Minibinder variants against a bacterial HTH-like domain-containing protein

The binder covers a surface of this bacterial HTH-like domain-containing protein made of two helices and a short strand near the end of the chain. The surface mixes nonpolar side chains with histidines, a glutamate and several lysines. All structures and binding outcomes here are computed, and none has been measured.

Target sequence: MNKNDLAKKLHDMYSNAPEGYQVAHIHLFGVKYADAIQRNHYKISEIVSLSGIRPSYATEVSKGIKLSKYVLPKN

Starting binder, 84 residues: ENEEEDEELLKYLSPESRRFLEEFFRDDFKKNIKEAKATVRLFADVYYIKGIEDEEINRKVWRALGRVELRKFAEEHGIEEEEQ

Predicted starting complex, target first:
Amino acid sequence: MNKNDLAKKLHDMYSNAPEGYQVAHIHLFGVKYADAIQRNHYKISEIVSLSGIRPSYATEVSKGIKLSKYVLPKN
Amino acid sequence: ENEEEDEELLKYLSPESRRFLEEFFRDDFKKNIKEAKATVRLFADVYYIKGIEDEEINRKVWRALGRVELRKFAEEHGIEEEEQ
């Protein structure tokens, strides 16, 4: 996945999240795509900027990436 | 209240995993307690914790983490604990 594909995924996951779950879905994005982001050395701030969500959510994406060390997504 | 039961469940976590996950939820509760409660519910449904092979234990550990951290947050802020 390239940087634009990741940004679209982040946008879609955030926008489709049920009310009250937006941040949890940002964390889920970080868990699901941590390998793609780290393997390609993408900057989180650039992915967030391209996605159109608030820049401050870069912190929550980073938390999701760190969380991926400890968890595996179910299906 | 099953505080002793929660602590027994948390023993399934390595010290590193427990420290990280406790800090994760503690940070979330500080930012938005309503969203943090939603996060706890979601995590139990969407993630396996690495190193815990049994699915039922995995779910119980997630819920115990949420309860323990909410209890700690409530005590620190002088809020009465709510049943979870």
């Amino acid at each position: 996945m390239n940087k634009n594909d990741l940004a679209k995924k982040l946008h879609d996951m955030y926008s489709n999240a049920p009310e009250g779950y937006q941040v949890a879905h940002i964390h889920l994005f970080g868990v699901k795509y941590a390998d793609a982001i780290q393997r390609n050395h993408y900057k989180i701030s650039e992915i967030v900027s391209l996605s159109g969500i608030r820049p401050s959510y870069a912190t929550e994406v980073s938390k999701g990436i760190k969380l991926s060390k400890y968890v595996l997504p179910k299906n | 209240e099953n505080e002793e039961e929660d602590e027994e469940l948390l023993k399934y976590l390595s010290p590193e995993s427990r420290r990280f996950l406790e800090e994760f939820f503690r940070d979330d509760f500080k930012k938005n307690i309503k969203e943090a409660k939603a996060t706890v519910r979601l995590f139990a449904d969407v993630y396996y914790i690495k190193g815990i092979e049994d699915e039922e234990i995995n779910r119980k550990v997630w819920r115990a983490l949420g309860r323990v951290e909410l209890r700690k947050f409530a005590e620190e802020h002088g809020i009465e604990e709510e049943e979870q």

At the start, the binder's second helix lays F20 and F24 against target L67, while its D27, D28 and K31 meet target K63 and E60. Its third helix covers target Y21 and A24, and its short strand pairs with the target's strand. Each trial mutates the incumbent, the best binder so far, and mutations carry forward only when a variant replaces it.

Trial 1 changes F to E at position 24 and D to W at position 45. Modeling suggests that the binder loses a great deal of affinity. F24 lies against target H27, K63 and L67, whereas D45 only grazes target K74. The variant cannot be placed reliably on the target, so its contacts are unknown. Exchanging a well-packed ring for a charge is the likelier cause, though neither mutation is tested alone.

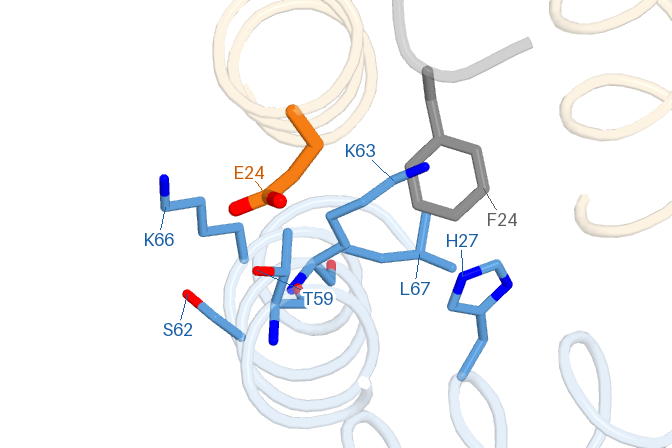
F to E at position 24, laid onto the earlier design's pose, with the old side chain gray, the new one orange and target residues including H27, K63 and L67 blue. In every panel, a dashed line is a polar contact in that particular model; the description keeps to bonds found in a majority of the models.

Trial 2 combines S to R at position 17 with F to E at position 24. Once these are made, the binder is predicted to bind far more loosely. R17 leans on target Y70, which serine hardly reached, but binder E16 loses its contacts with target K69 and Y70. E24 merely brushes target K63. Both trials with glutamate here fare badly, which suggests that this site needs a nonpolar side chain.

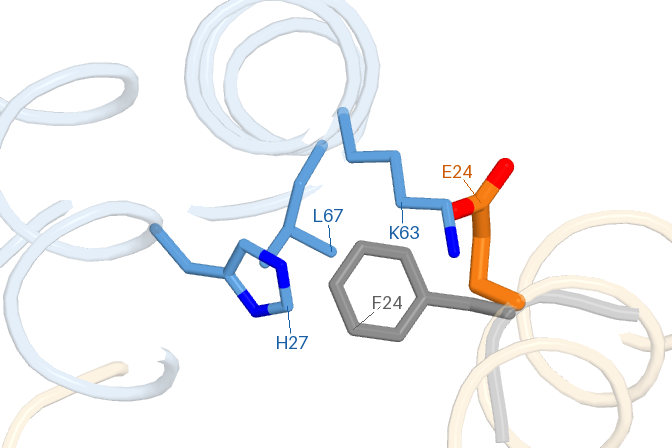
F to E at position 24, with target H27, K63 and L67.

Trial 3 brings D to H at position 28 and R to K at position 41: a predicted improvement, and a new incumbent. D28 forms a salt bridge with target K63 but also sits near the negative charge of target E60. H28 gives up both the attraction and the repulsion and rests against target V23 and A24. Position 41 has no lasting contact with either side chain, so position 28 is the more plausible contributor, although the two are not separated.

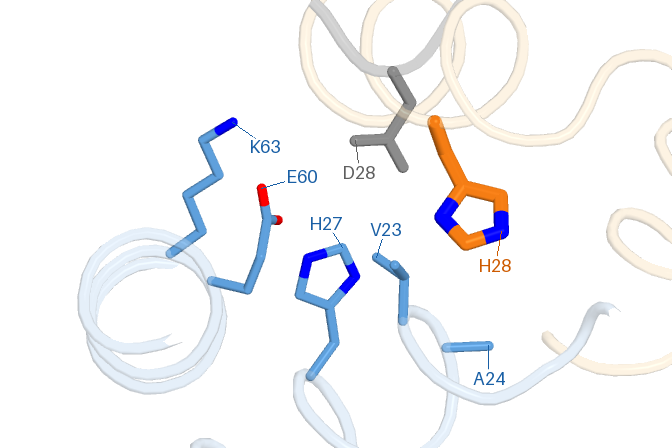
D to H at position 28, with target V23, A24, H27, E60 and K63.

In trial 4, with F to Y at position 20 and D to E at position 45 in place, the modeled binder appears to fall far short of the incumbent. Y20 keeps the ring's contacts with target K66, L67 and Y70 and adds a hydrogen bond to the backbone of target K63. Position 45 still only skims target K74. Burying a hydroxyl may cost more than its bond repays, but the contacts do not explain so large a drop.

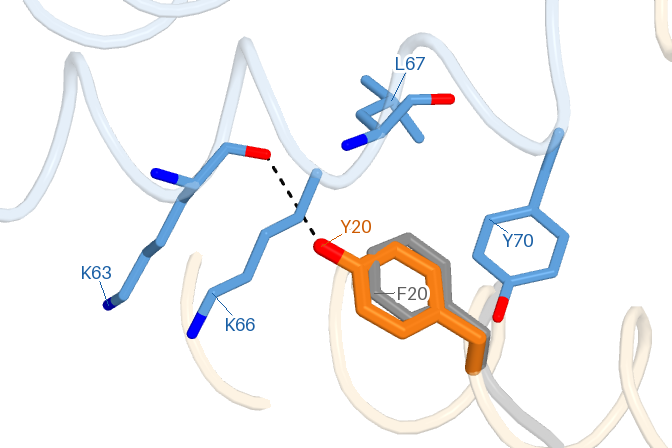
F to Y at position 20, with target K63, K66, L67 and Y70.

In trial 5, computed affinity following A to I at position 38 and V to F at position 46 turns out about unchanged. I38 meets target Y21, as alanine does. F46 keeps the backbone hydrogen bond to target K74 and extends to target A24, H25 and L28. The added bulk on the third helix brings no evident net benefit, and the incumbent stays.

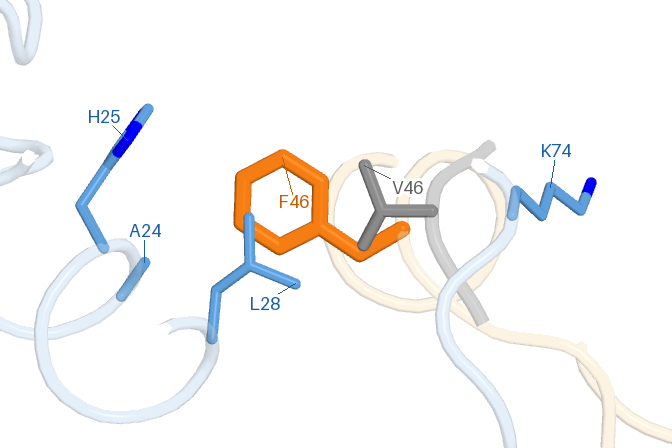
V to F at position 46, with target A24, H25, L28 and K74.

Trial 6 changes Y to L at position 47, in the binder's strand. The prediction is that this strengthens binding, and the variant becomes the incumbent. Tyrosine contacts target L28, V31, L67 and V71 and hydrogen-bonds to the backbone of target L28. Leucine keeps only target L28 and V71, while binder T39 and L42 settle against target A24. A smaller, wholly nonpolar side chain may suit this hydrophobic patch and let the third helix seat better.

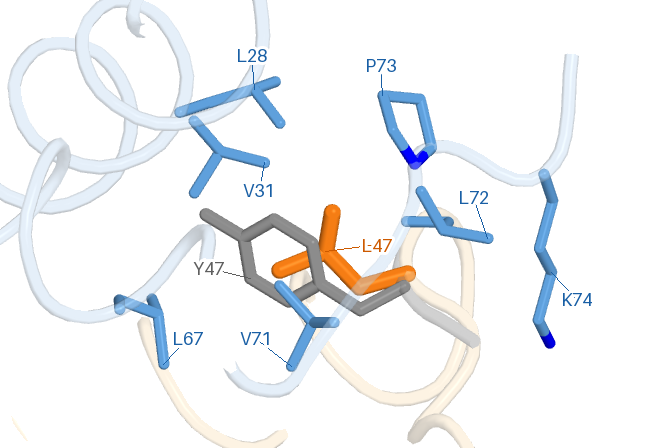
Y to L at position 47, with target L28, V31, L67 and V71.

In trial 7, modeling suggests that, upon E to I at position 35 and L to R at position 47, the binder loses much of its affinity. I35 gains a firmer contact with target V23. R47 leaves target L28 and V71 and scarcely reaches target K74, while binder A44 and V46 lose their backbone hydrogen bonds to that lysine. The hydrophobic patch probably rejects the charge, disturbing the adjoining backbone.

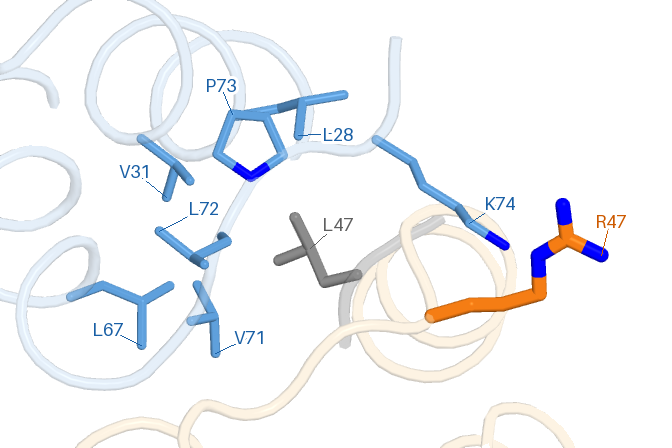
L to R at position 47, with target L28, V71 and K74.

Trial 8 pairs L to F at position 21 with L to G at position 47. Once both are made, the binder is expected to bind about as before. Glycine gives up leucine's hold on target L28 and V71. On the second helix, F21 reaches target L67, Y70 and V71, where leucine only grazed target L67. The ring may make up for the lost side chain by covering part of the same patch.

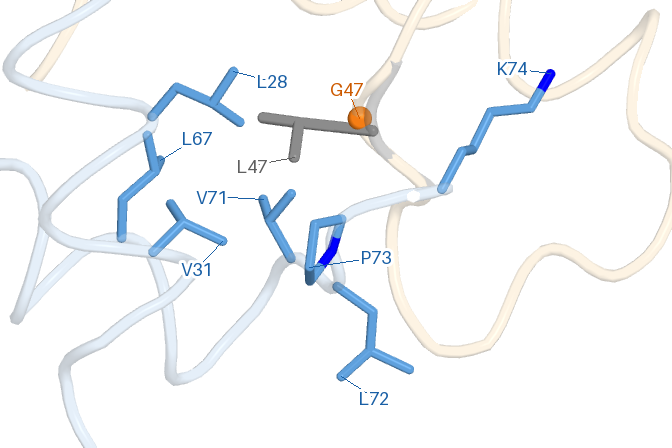
L to G at position 47, with target L28, V71, L72 and K74.

Trial 9 introduces A to G at position 36 and A to K at position 38: probably a wash, by prediction. Position 36 makes no lasting target contact either way. K38 stays on target Y21, adds target G20 and hydrogen-bonds to the backbone of target E19. These loop contacts may be worth little, or glycine may offset them by loosening the helix.

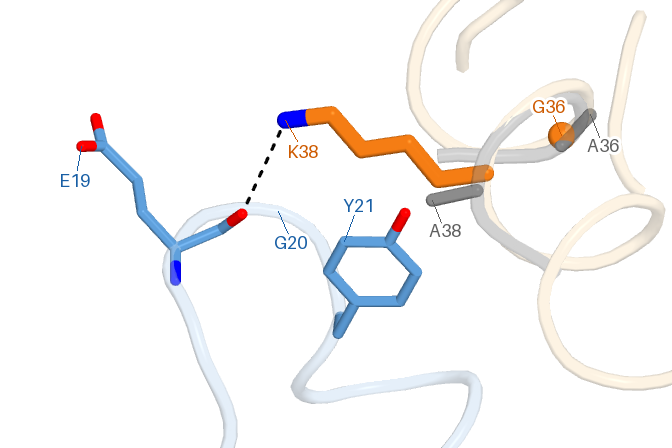
A to K at position 38 and A to G at position 36, with target E19, G20 and Y21.

In trial 10, with A to F at position 38 and F to N at position 43 in place, the binder is predicted to underperform the incumbent by a wide margin. F38 adds target G20 to the existing contact with target Y21. F43 covers target H27 and L67, but N43 holds on to neither. Since other large side chains are tolerated at position 38, the loss of the ring at 43 is the likelier cause.

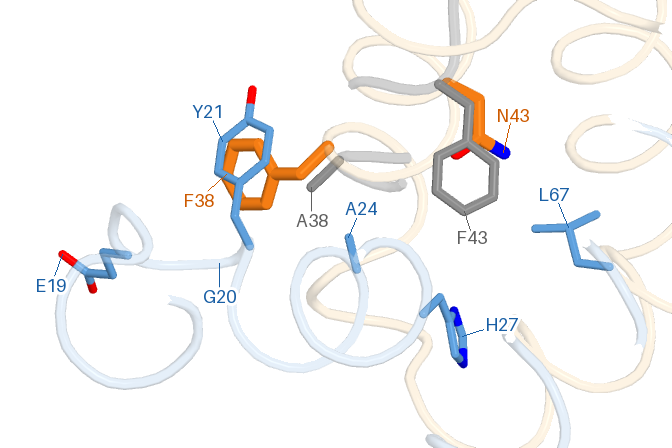
A to F at position 38 and F to N at position 43, with target G20, Y21, H27 and L67.

In trial 11, predicted affinity following K to G at position 11 and E to D at position 23 comes out essentially unchanged. These positions, on the first and second helices, have no steady contact with the target before or after, which fits the result.

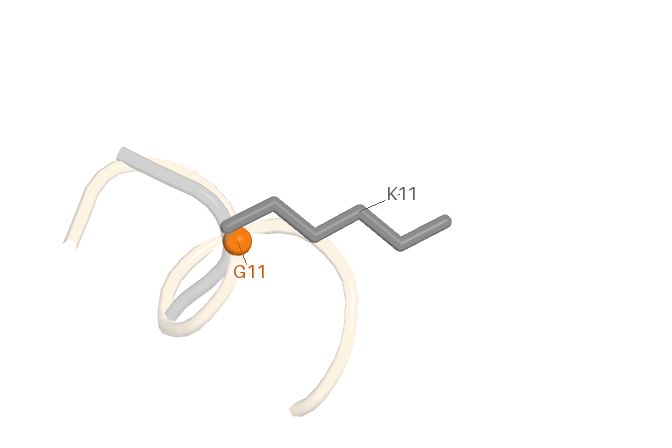
K to G at position 11, with no target residue near enough to draw.

Trial 12 changes H to D at position 28 and V to T at position 46. The expectation is that the pair strengthens binding, and this variant takes over as incumbent. The restored D28 keeps histidine's contact with target H27, adds a hydrogen bond to it and regains the salt bridge to target K63, though it again lies near target E60. T46 loses valine's contact with target L28 but keeps the backbone bond to target K74. Both directions of the exchange at position 28 have now accompanied a gain, so the surrounding residues or the partner mutations presumably matter.

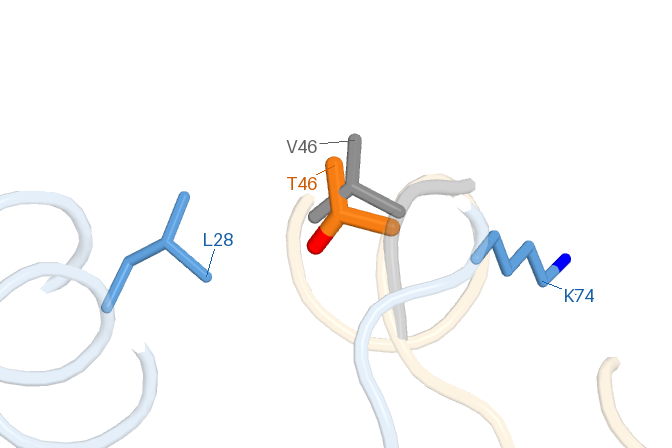
V to T at position 46, with target L28 and K74.

In trial 13, modeling suggests that, upon E to Q at position 55, the binder roughly retains its affinity. E55, on the fourth helix, forms a salt bridge with target K74, and the neutral glutamine has no lasting contact. The bridge seems to contribute little, as is common for charge pairs open to water.

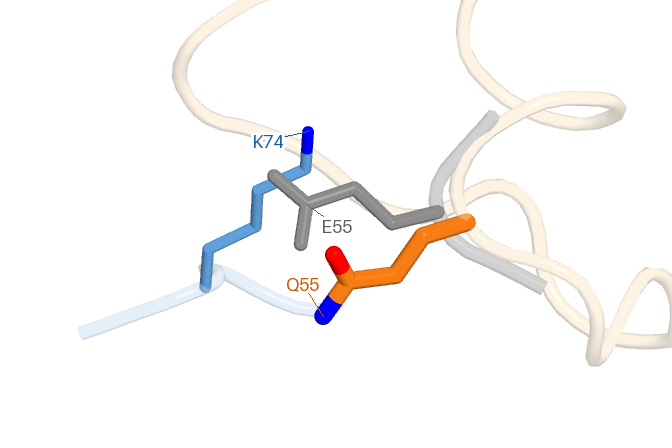
E to Q at position 55, with target K74.

Trial 14 makes A to K at position 38 and T to A at position 46. Once they are in, the binder is predicted to bind much as before. K38 again extends beyond target Y21 to target E19 and G20. A46 preserves the hydrogen bond to target K74, which runs between backbones and so needs no particular side chain.

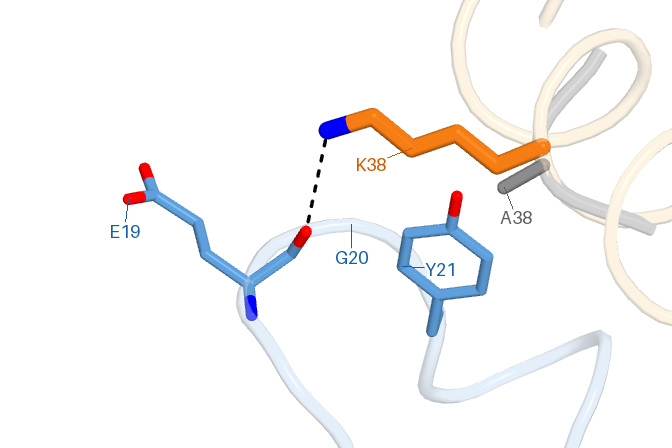
A to K at position 38, with target E19, G20 and Y21.

Trial 15 is L to R at position 42: a predicted impairment. Arginine touches the same target residues as leucine, namely Y21, A24, H25 and L28, while binder F24 loses its backbone hydrogen bond to target K63. Its long stem can evidently cover this largely nonpolar site, but its charged tip is probably costly to hold there.

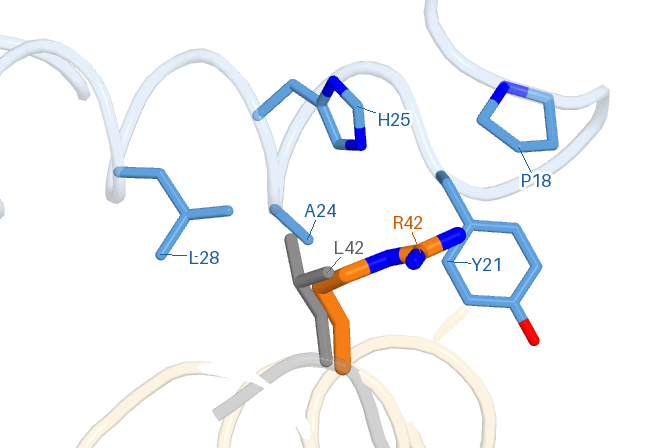
L to R at position 42, with target Y21, A24, H25 and L28.

In trial 16, with E to D at position 16 and T to I at position 46 in place, the modeled binder appears to match the incumbent. The shorter D16 loses glutamate's hydrogen bond to target Y70 and hardly reaches the ring. I46 keeps the backbone bond to target K74 and picks up target L28, which binder L47 lets go. These changes may each be small, or they may cancel.

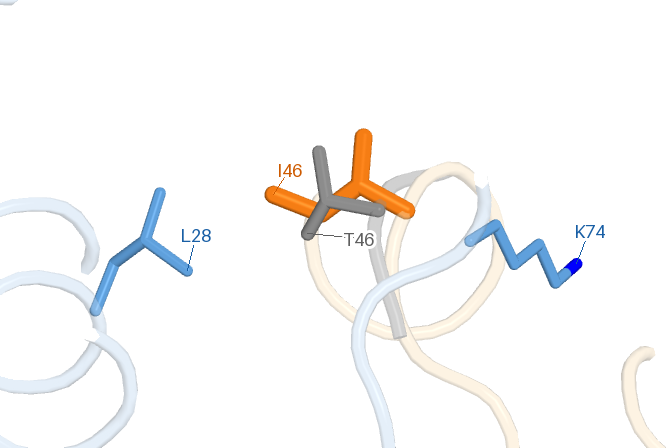
T to I at position 46, with target L28 and K74.

In trial 17, computed affinity following A to K at position 38 alone turns out about the same. Lysine once more adds target G20 and the backbone of target E19 to alanine's contact with target Y21, without apparent benefit. Read alongside trial 14, this also suggests that alanine serves about as well as threonine at position 46.

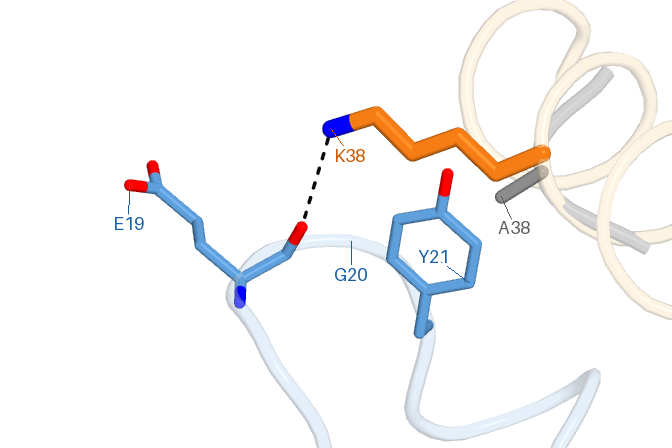
A to K at position 38, beside target E19, G20 and Y21.

Trial 18 changes K to S at position 50, in the loop after the binder's strand. The prediction is that this leaves binding about unchanged. K50 lies along target K69 through L72 and hydrogen-bonds to the backbone of target K69. Serine loses those contacts, but keeps the bond between its backbone and that of target Y70 and adds another to the same residue. Backbone pairing may matter more here than side-chain length.

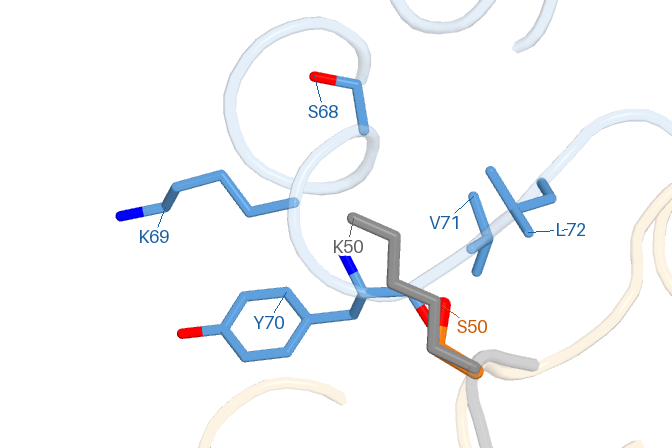
K to S at position 50, with target K69, Y70, V71 and L72.

The best design overall is the variant from trial 12, which is predicted to bind far better than the start and has a confidently modeled interface. It differs from the start by R to K at position 41, V to T at position 46 and Y to L at position 47.

Final binder sequence: ENEEEDEELLKYLSPESRRFLEEFFRDDFKKNIKEAKATVKLFADTLYIKGIEDEEINRKVWRALGRVELRKFAEEHGIEEEEQ

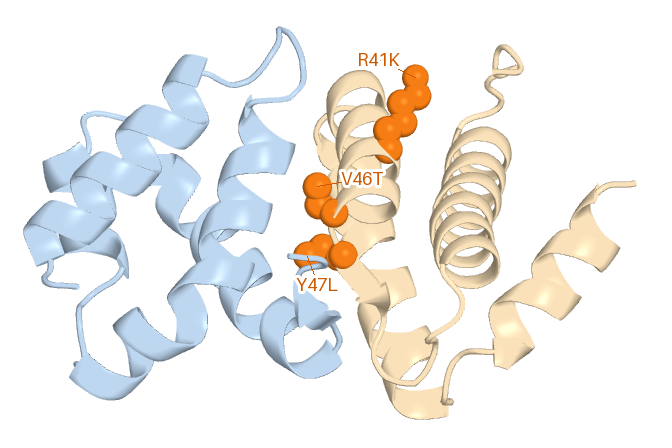
The whole final complex, with the target pale blue, the binder pale orange and the side chains that differ from the start as orange spheres.

The predictions favor a binder with a nonpolar center: phenylalanines at positions 20, 24 and 43 around target L67, leucine at 42 against target Y21, A24, H25 and L28, and leucine at 47 against target L28 and V71. Single mutations support both leucines, while the case for the phenylalanines rests on paired mutations. Beside this center, binder positions 46, 48 and 50 make backbone hydrogen bonds to target K74, L72 and Y70, and binder D27, D28 and K31 form salt bridges with target K63 and E60, although histidine also serves at 28.

Positions 38, 46, 50 and 55 appear tolerant, and extra contacts at 38 or 46 bring no clear predicted gain. The changes to avoid are those that put charge or polarity into the center: arginine at 42, tyrosine in place of leucine at 47 and, judging from the pairs, tyrosine at 20, glutamate at 24, asparagine at 43 and arginine at 47.